Redesigning a nanobody against a bacterial DUF3892 domain

The target is a DUF3892 domain-containing protein from bacteria, and the binder is a nanobody of 121 residues. The site poses a mixed chemical problem. Positive side chains (R41, K43, R75) lie close to negative ones (D49, D50), so a charge on the binder can find attraction and repulsion within a short distance. Between them are greasy surfaces, chiefly L42, W28 and W47, and a strand segment, I38 to P40, that offers polar groups as well. A binder has to match each patch without offending its neighbor. Everything reported here, structures and binding outcomes alike, is computed; nothing has been measured in a laboratory.

Target sequence: MTEIEITGIRKDNGNHENPFEAISHYRWVQHGTDNGGISPRLKVVGWLDDGVKAYVERVRPRAYCYVNTSRNGTRFLQTEADATEQNNLLKLPEV

Starting nanobody sequence: QVQLVESGGGLVQAGGSLRLSCAASGRISSSDLMGWFRQAPGKEREFVAVVELSGGSTDYAHSVKGRFTISRDNAKNTVYLQMNSLKPEDTAVYYCAVDLISRLSSQWDYWGQGTQVTVSS

This is the structural model for those sequences.
């Protein structure tokens, strides 16, 4: 099973009603490897659609992500509702 | 396995429009992405726009939102970049690229040779 940890975000310099839409890129690391990078939002979304599991773990236990869609049709990652706020994607360091 | 050929670049005055085309040959799956990047002299290559081939979802760099539109003609294996309201800072070599979603990598898999766009003030 392919898992990646989301470790950072890059924001576009635009104004957005939905703050998750402001994230243009995610920084990620493949679990248990040196493979990683910073990739555009739709690329990471595509990996989740293809079965990759993504999580945030600023604190234990890790919070898994799902793909959500804004009313503008923008697809983005969001951590599960039962996750602690410290594992919210919006709380990640900006890169 | 995939070759990309860009066309449609040229010299245009600020405020003008250009339409870039990228013809793909070789095997591309409906799950893949196609996109446009650009590189101005002395700068890093930067993301411009992307389209999902199966669902048609798009995304854009903030600097081009509202001015540029990416689209795809699946029957012709071609993507387009309609560039309106061009500014001198849009001057760059524009590259078409394909990303094979099945690969877990920060790099895009295939690139074209580029087409020059020059916007004069």
């Amino acid at each position: 099973m392919t898992e990646i940890e989301i470790t950072g975000i890059r924001k576009d310099n635009g104004n957005h009603e939905n703050p998750f839409e402001a994230i243009s890129h995610y920084r990620w690391v493949q679990h248990g490897t040196d493979n990683g990078g910073i990739s555009p939002r739709l690329k990471v979304v595509g990996w989740l659609d293809d079965g990759v599991k993504a999580y945030v773990e600023r604190v234990r236990p890790r919070a898994y992500c799902y793909v959500n869609t804004s009313r503008n049709g923008t697809r983005f990652l969001q951590t599960e509702a039962d996750a602690t706020e410290q594992n919210n994607l919006l709380k990640l360091p900006e890169v | 396995q995939v070759q990309l050929v860009e066309s449609g670049g040229g010299l245009v005055q600020a405020g003008g429009s250009l339409r870039l085309s990228c013809a793909a040959s070789g095997r591309i799956s409906s799950s893949d992405l196609m996109g446009w990047f650009r590189q101005a002299p002395g700068k890093e290559r930067e993301f411009v726009a992307v389209v999902e081939l199966s669902g048609g979802s798009t995304d854009y760099a903030h600097s081009v939102k509202g001015r540029f539109t990416i689209s795809r003609d699946n029957a012709k294996n071609t993507v387009y970049l309609q560039m309106n309201s061009l500014k001198p800072e849009d001057t760059a070599v524009y590259y078409c690229a394909v990303d094979l979603i099945s690969r877990l990598s920060s790099q895009w898999d295939y690139w074209g040779q580029g087409t020059q766009v020059t916007v004069s003030s």

Residues are numbered sequentially along each chain, not by an antibody scheme. In the starting model, the third binding loop (CDR3) does much of the work: L104 reaches I4, W28, Q30 and W47 of the target, while D99 pairs with K43. From the second loop (CDR2), D59 forms a salt bridge with R41. The starting nanobody is the first baseline, and each design below is compared with the baseline current at that point.

1. The first design carries two mutations in CDR3, S to R at position 102 and S to Y at position 105. In the baseline, S102 only comes near the target's D50, while S105 hydrogen-bonds to K43 through its backbone. Predicted binding is reduced, and the baseline stays. The model does not settle on a placement for either new side chain, so the contacts give no reliable reason, and the two changes cannot be told apart.

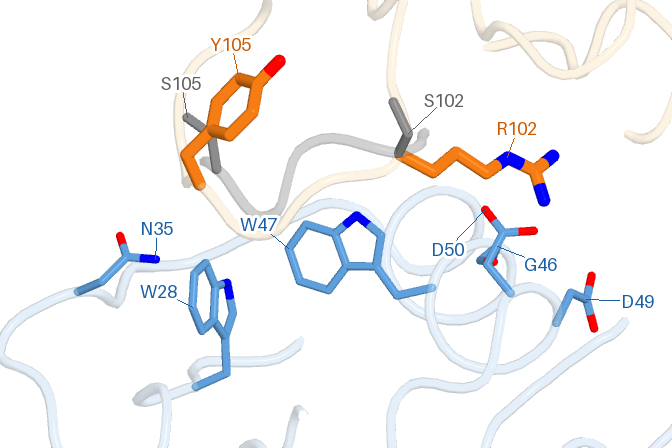
S to Y at position 105 and S to R at position 102, with the old side chains in gray, the new ones in orange and target residues including W28, W47, D49 and D50 in blue. Each close-up shows one of several predicted models, with close polar atoms joined by dashes; the text goes by what most predictions agree on, which may be fewer bonds.

2. Next come S to I at position 105 and S to F at position 106, neighbors in CDR3. S105 again supplies its backbone hydrogen bond to K43, and S106 lies near several target residues, among them W28, I38 and K43, without a firm contact. The pair is computed to be strongly unfavorable, so the baseline is kept. Neither new residue has a dependable modelled position. Replacing two small polar residues with bulky greasy ones may be hard for this stretch to accommodate, but that is only an inference.

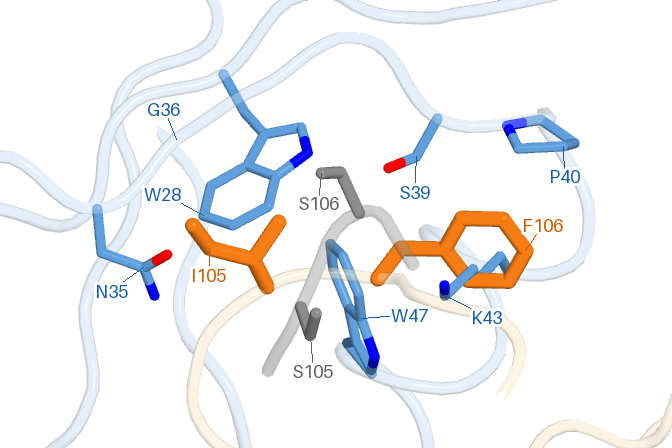
S to F at position 106 and S to I at position 105, laid onto the earlier design's pose, with W28, S39, K43 and W47 among the target residues.

3. This design combines E to M at position 52, in CDR2, with Q to N at position 107, late in CDR3. E52 forms a salt bridge with the target's R75 but also sits close to D49, which has the same charge. Q107 hydrogen-bonds to K43 through its backbone. Predicted binding is improved, and the design becomes the baseline. M52 now lies against L42, and N107 keeps the backbone bond. Losing the repulsion from D49 may outweigh losing the salt bridge, although the pair was tested only together.

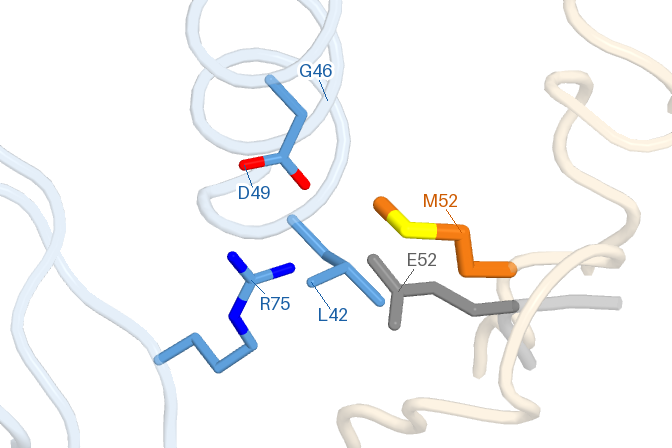
E to M at position 52, near L42, G46, D49 and R75 of the target.

4. Here there is one mutation, S to K at position 31, in the first binding loop (CDR1). S31 makes no lasting contact with the target. The change is expected to enhance affinity, and the new design replaces the baseline. K31 reaches D50, resting against it and forming a salt bridge. The likely reason is simple: a positive charge now meets a negative one that S31 left unanswered. As the only change, it can take the credit.

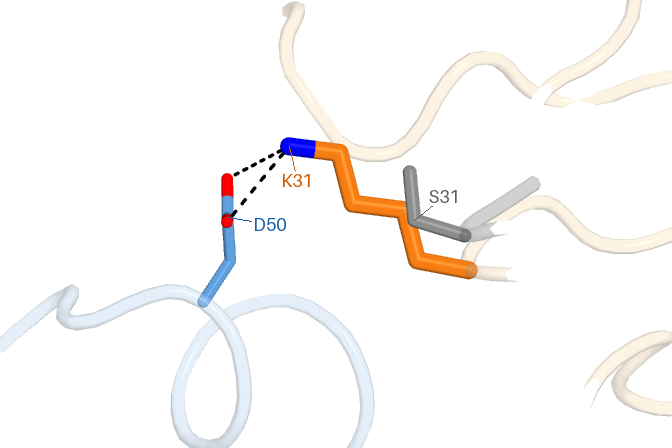
S to K at position 31, beside D50 of the target.

5. Two mutations follow, T to K at position 58 in CDR2 and N to T at position 107 in CDR3. T58 is near the target's L42 but hardly engages it, and N107 contributes a backbone hydrogen bond to K43. Predicted binding is essentially unchanged, and the baseline is retained. K58 remains just as loosely placed near L42, and T107 keeps the backbone bond. That the listed contacts survive probably explains the flat result.

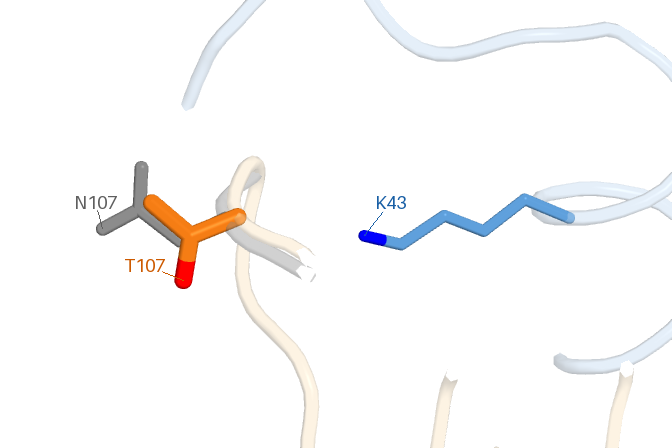
N to T at position 107, near K43 of the target.

6. Position 58 is changed again, now T to I, together with S to F at position 102 in CDR3. T58 has only its loose approach to L42, and S102 a similar one to D50. By the score, this design is about level with the baseline, which is not replaced. I58 and F102 stay near the same target residues without gripping them. Both positions seem to lie at the margin of the interface, where added greasy surface finds little to cover.

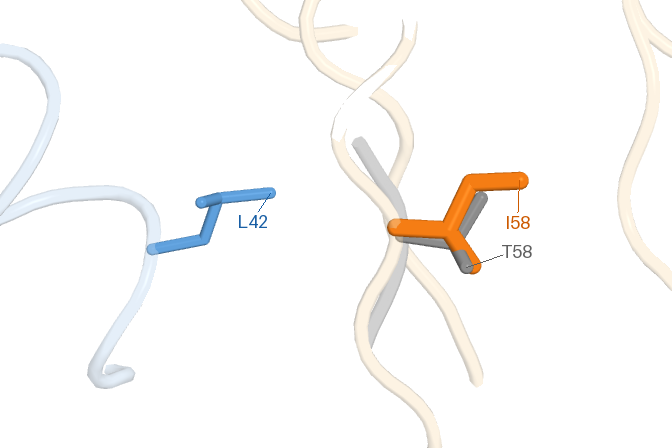
T to I at position 58, near L42 of the target.

7. A single mutation, S to D at position 105, puts a negative charge in CDR3. S105 offers K43 a backbone hydrogen bond. The design is inferior by the score, and the baseline stands. D105 keeps that backbone bond, so its loss cannot be the cause. A negative charge near K43 might have been expected to help, and the listed contacts do not show why it doesn't.

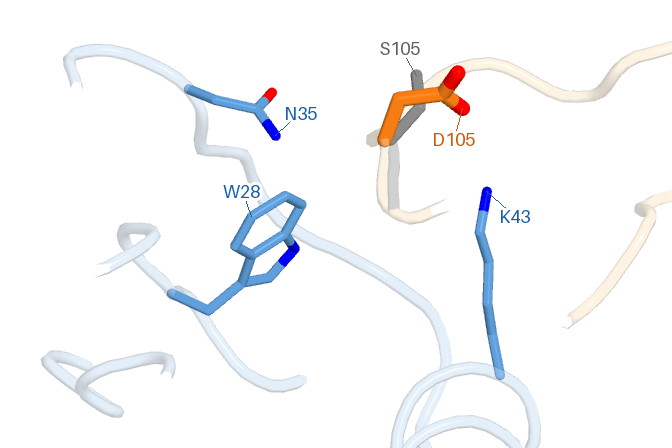
S to D at position 105, with W28, N35 and K43 of the target.

8. This design changes R to Q at position 103, in CDR3, removing a positive charge. R103 sits near the target's W47 with no firm contact. Predicted binding is reduced, so the mutation is not carried forward. Q103 gains a backbone hydrogen bond to K43, and I101 gains one to W47. Against that, K31 no longer rests on D50, and the binder's F47 loses its contact with P40. With gains and losses this mixed, the contacts don't give a clear reason.

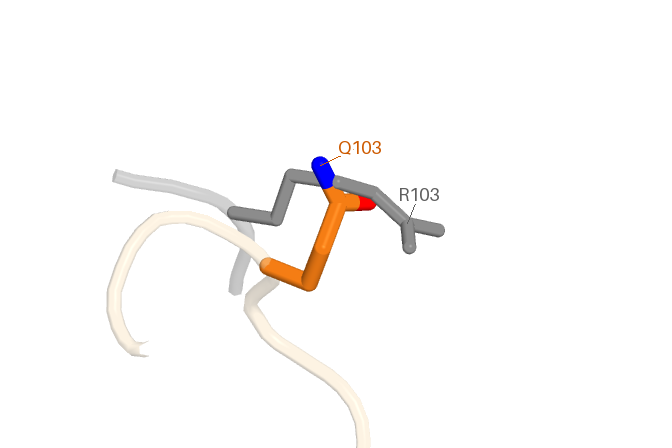
R to Q at position 103, where no target residue is close enough to be drawn.

9. K to R at position 31, in CDR1, is paired with L to Y at position 104, in CDR3. K31 holds its salt bridge with D50. L104 lies against I4, W28, Q30 and W47, and its backbone bonds to N35. The pair is computed to be unfavorable, and the baseline remains. R31 keeps the salt bridge and adds a hydrogen bond to the backbone of G46. Y104 still meets W28 and W47 but exchanges I4 and Q30 for T2 and V52, while M52 and V50 let go of L42. The larger, more polar tyrosine may fit this greasy pocket less well, though the pairing leaves that open.

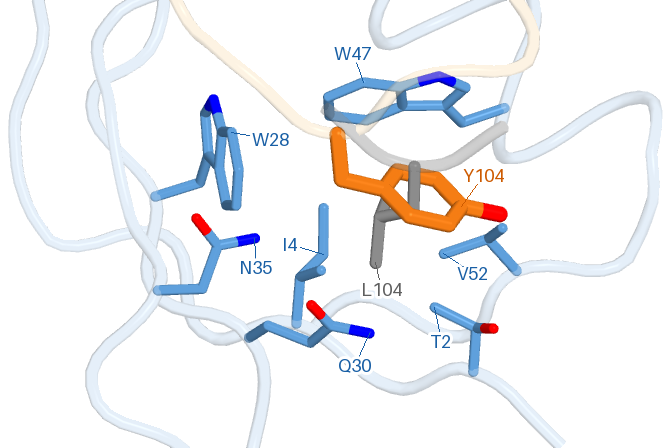
L to Y at position 104, with T2, I4, W28, W47 and V52 among the target residues.

10. Two CDR3 mutations are made together, D to G at position 99 and S to D at position 105. D99 rests against K43 and forms a salt bridge with it, while S105 gives K43 a backbone hydrogen bond. This design is superior by the score and becomes the new baseline. G99 only comes near K43, and D105 has no lasting contact. Elsewhere, L33 meets L42, S57 meets R75, and L100 bonds to K43 through its backbone; F47, V50 and H62 each lose a contact. Since S105D alone lowers the prediction in design 7, the gain must depend on D99G or on the combination. The contacts do not say why.

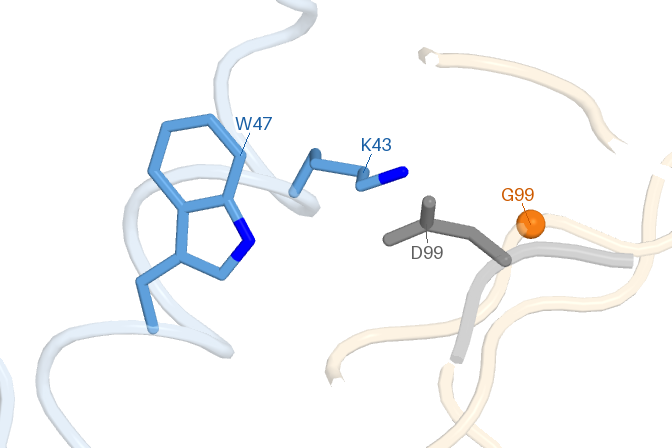
D to G at position 99, near K43 and W47 of the target.

11. L to R at position 104 puts a positive charge at the CDR3 tip residue that, in the current baseline, lies against W28 and W47. The mutation is expected to reduce affinity greatly, and the baseline is unchanged. R104 keeps W47 but loses W28. A likely reason is that a charged side chain is poorly suited to a place lined by greasy residues.

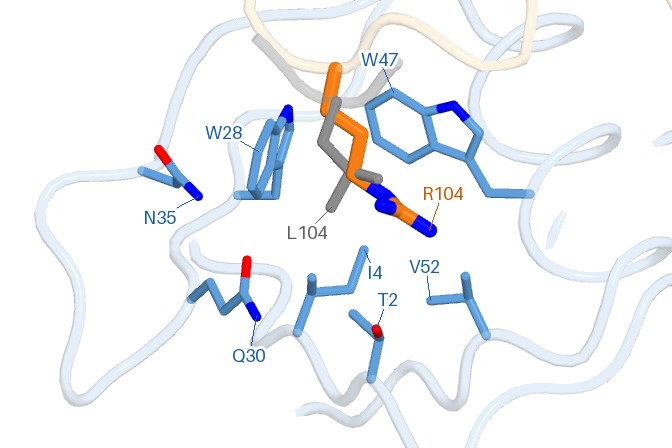
L to R at position 104, with I4, W28, W47 and V52 among the target residues.

12. I to V at position 101 is a conservative mutation in CDR3, trimming a greasy side chain. I101 lies against K43, G46 and W47, and its backbone bonds to W47. Predicted binding is reduced, and the baseline holds. V101 keeps G46, W47 and the backbone bond but loses K43, while the binder's W108 picks up P40. The smaller side chain probably covers less of the target.

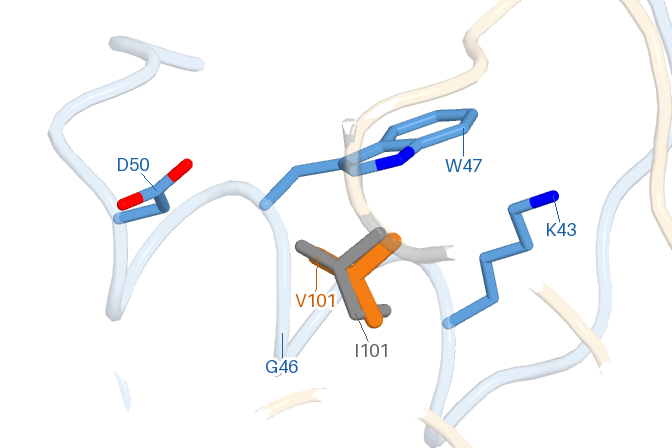
I to V at position 101, with K43, G46, W47 and D50 of the target.

13. Position 104 is tested again, now L to K. The leucine's partners are still W28 and W47. The design is computed to be far less favorable than the baseline, which is retained. K104 lies against the same two tryptophans, and W108 gains P40, so the contact list alone would not predict the drop. The probable cost is the charge itself, placed among greasy neighbors.

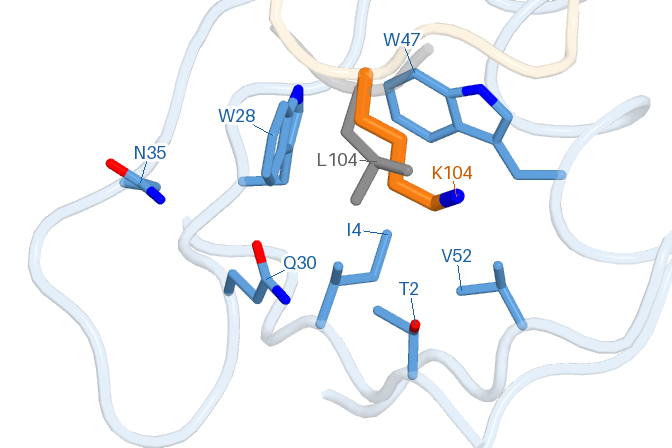
L to K at position 104, with I4, W28, W47 and V52 among the target residues.

14. This design joins K to N at position 31, in CDR1, with M to Y at position 52, in CDR2. K31 holds its salt bridge with D50, and M52 rests against L42 and V45. Predicted binding is greatly reduced, and neither mutation is kept. N31 makes no lasting contact. Y52 stays on L42, adds G46 and D49, and hydrogen-bonds to D49, but leaves V45. Losing the charge pair with D50 is a plausible cause, though Y52 may share the blame.

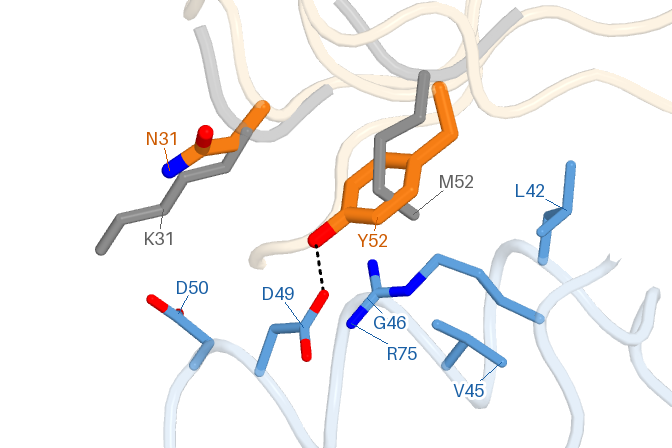
M to Y at position 52 and K to N at position 31, with L42, V45, D49 and D50 among the target residues.

15. Two large aromatic residues enter CDR3, with G to Y at position 99 and S to F at position 106. G99 lies near K43 without a firm contact, and S106 bonds to K43 through its backbone. The design is far inferior by the score, leaving the baseline in place. The model finds no reliable placement for either residue. Crowding is a reasonable guess, but the mutations cannot be separated.

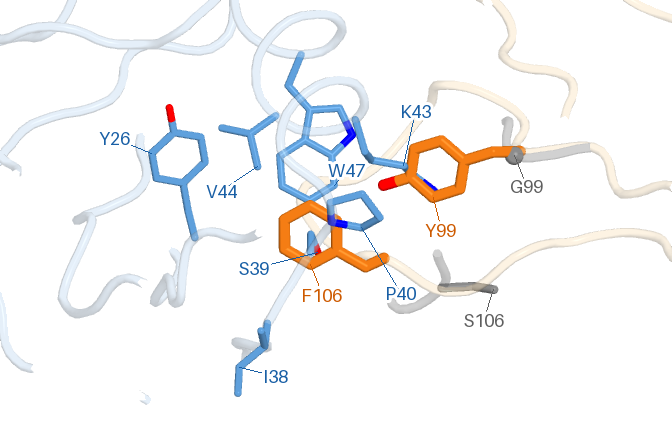
S to F at position 106 and G to Y at position 99, laid onto the earlier design's pose, with I38, P40, K43 and W47 among the target residues.

16. N to E at position 107 replaces a neutral CDR3 side chain with a negative one. In the current baseline, N107 is well occupied: its side chain hydrogen-bonds to S39 and to the backbone of I38, it lies against S39 and P40, and its backbone bonds to K43. The mutation is expected to reduce affinity greatly, and the baseline stays. E107 keeps only the backbone bond to K43. The lost side-chain contacts with the strand are the likely reason.

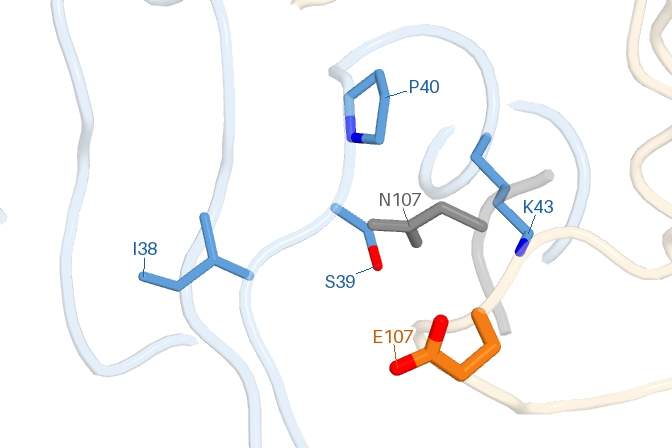
N to E at position 107, with I38, S39, P40 and K43 of the target.

17. S to L at position 57, in CDR2, comes with R to L at position 103, in CDR3. S57 lies against L42 and R75, and R103 hydrogen-bonds to K43 and W47 through its backbone. The pair is computed to be strongly unfavorable, and the baseline is kept. Neither leucine has a trustworthy modelled position, so the contacts offer no explanation and the blame cannot be divided.

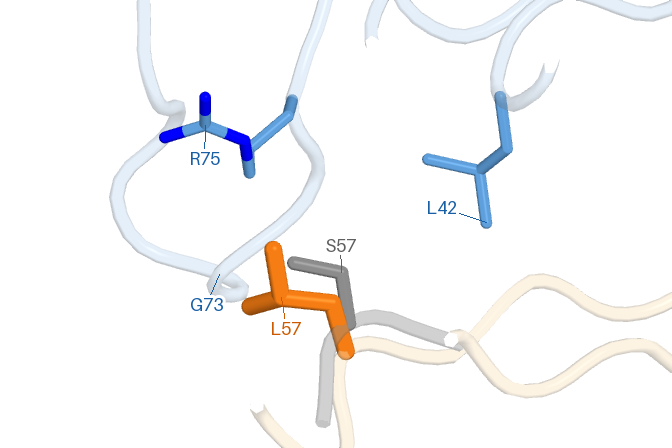
S to L at position 57, with L42, G73 and R75 of the target.

18. L to K at position 100 adds a positive charge to CDR3. L100 bonds to K43 through its backbone. Predicted binding is practically the same, so the baseline is not replaced. K100 makes the same backbone bond. Since that contact does not come from the side chain, changing the side chain probably matters little.

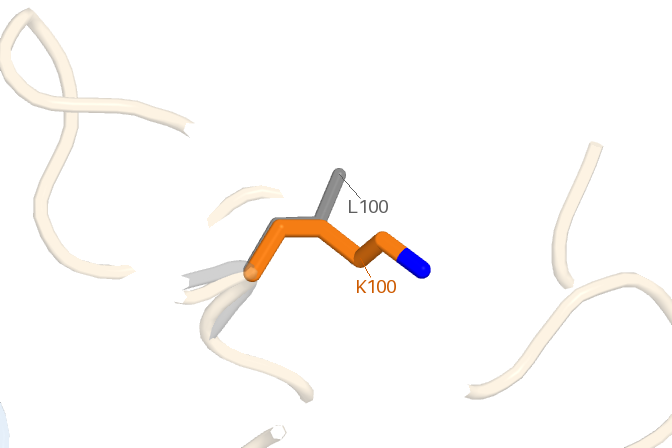
L to K at position 100, where no target residue is close enough to be drawn.

The best design overall is the one from design 10. It differs from the starting nanobody by S31K, E52M, D99G, S105D and Q107N, and its predicted binding is far better than the start's.

Best design sequence: QVQLVESGGGLVQAGGSLRLSCAASGRISSKDLMGWFRQAPGKEREFVAVVMLSGGSTDYAHSVKGRFTISRDNAKNTVYLQMNSLKPEDTAVYYCAVGLISRLDSNWDYWGQGTQVTVSS

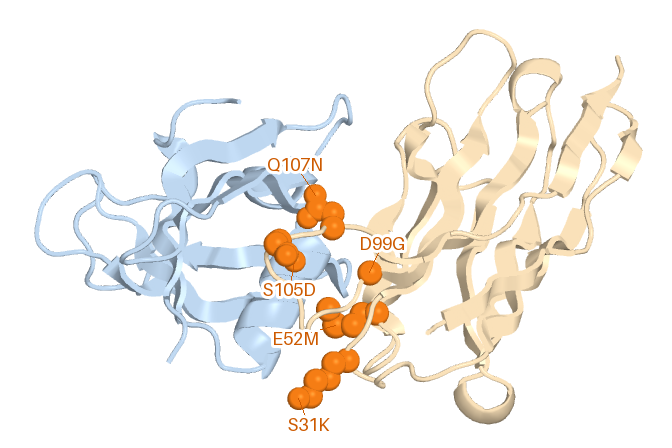
The whole complex, with the target in pale blue, the binder in pale orange and the side chains that differ from the start as orange spheres.

What this target wants from a binder

The predictions favor a greasy core with well-placed charges around it. Position 104 wants leucine against W28 and W47: arginine and lysine are each strongly unfavorable there, and tyrosine does no better in its one paired test. Position 101 favors isoleucine over the smaller valine.

At position 31, a lysine facing D50 is the clearest single gain. Position 52, close to D49, appears to prefer uncharged, greasy methionine to glutamate, although that change came with Q107N. At position 107, asparagine serves the strand at S39 and I38, and glutamate is a poor substitute. Threonine looked neutral there, but only alongside another mutation and before the asparagine's side-chain contacts appeared in the model.

Positions 99 and 105 should be considered together: aspartate at 105 is predicted to help only when glycine replaces D99. R103 is best left alone, since glutamine alone lowers the prediction. Bulk at position 106 is a risk, as phenylalanine fails in both of its paired tests. Positions 58 and 100 look tolerant, and so offer little to gain. Above all, the predictions advise against putting charge into the tryptophan pocket or a negative side chain beside D49 and D50.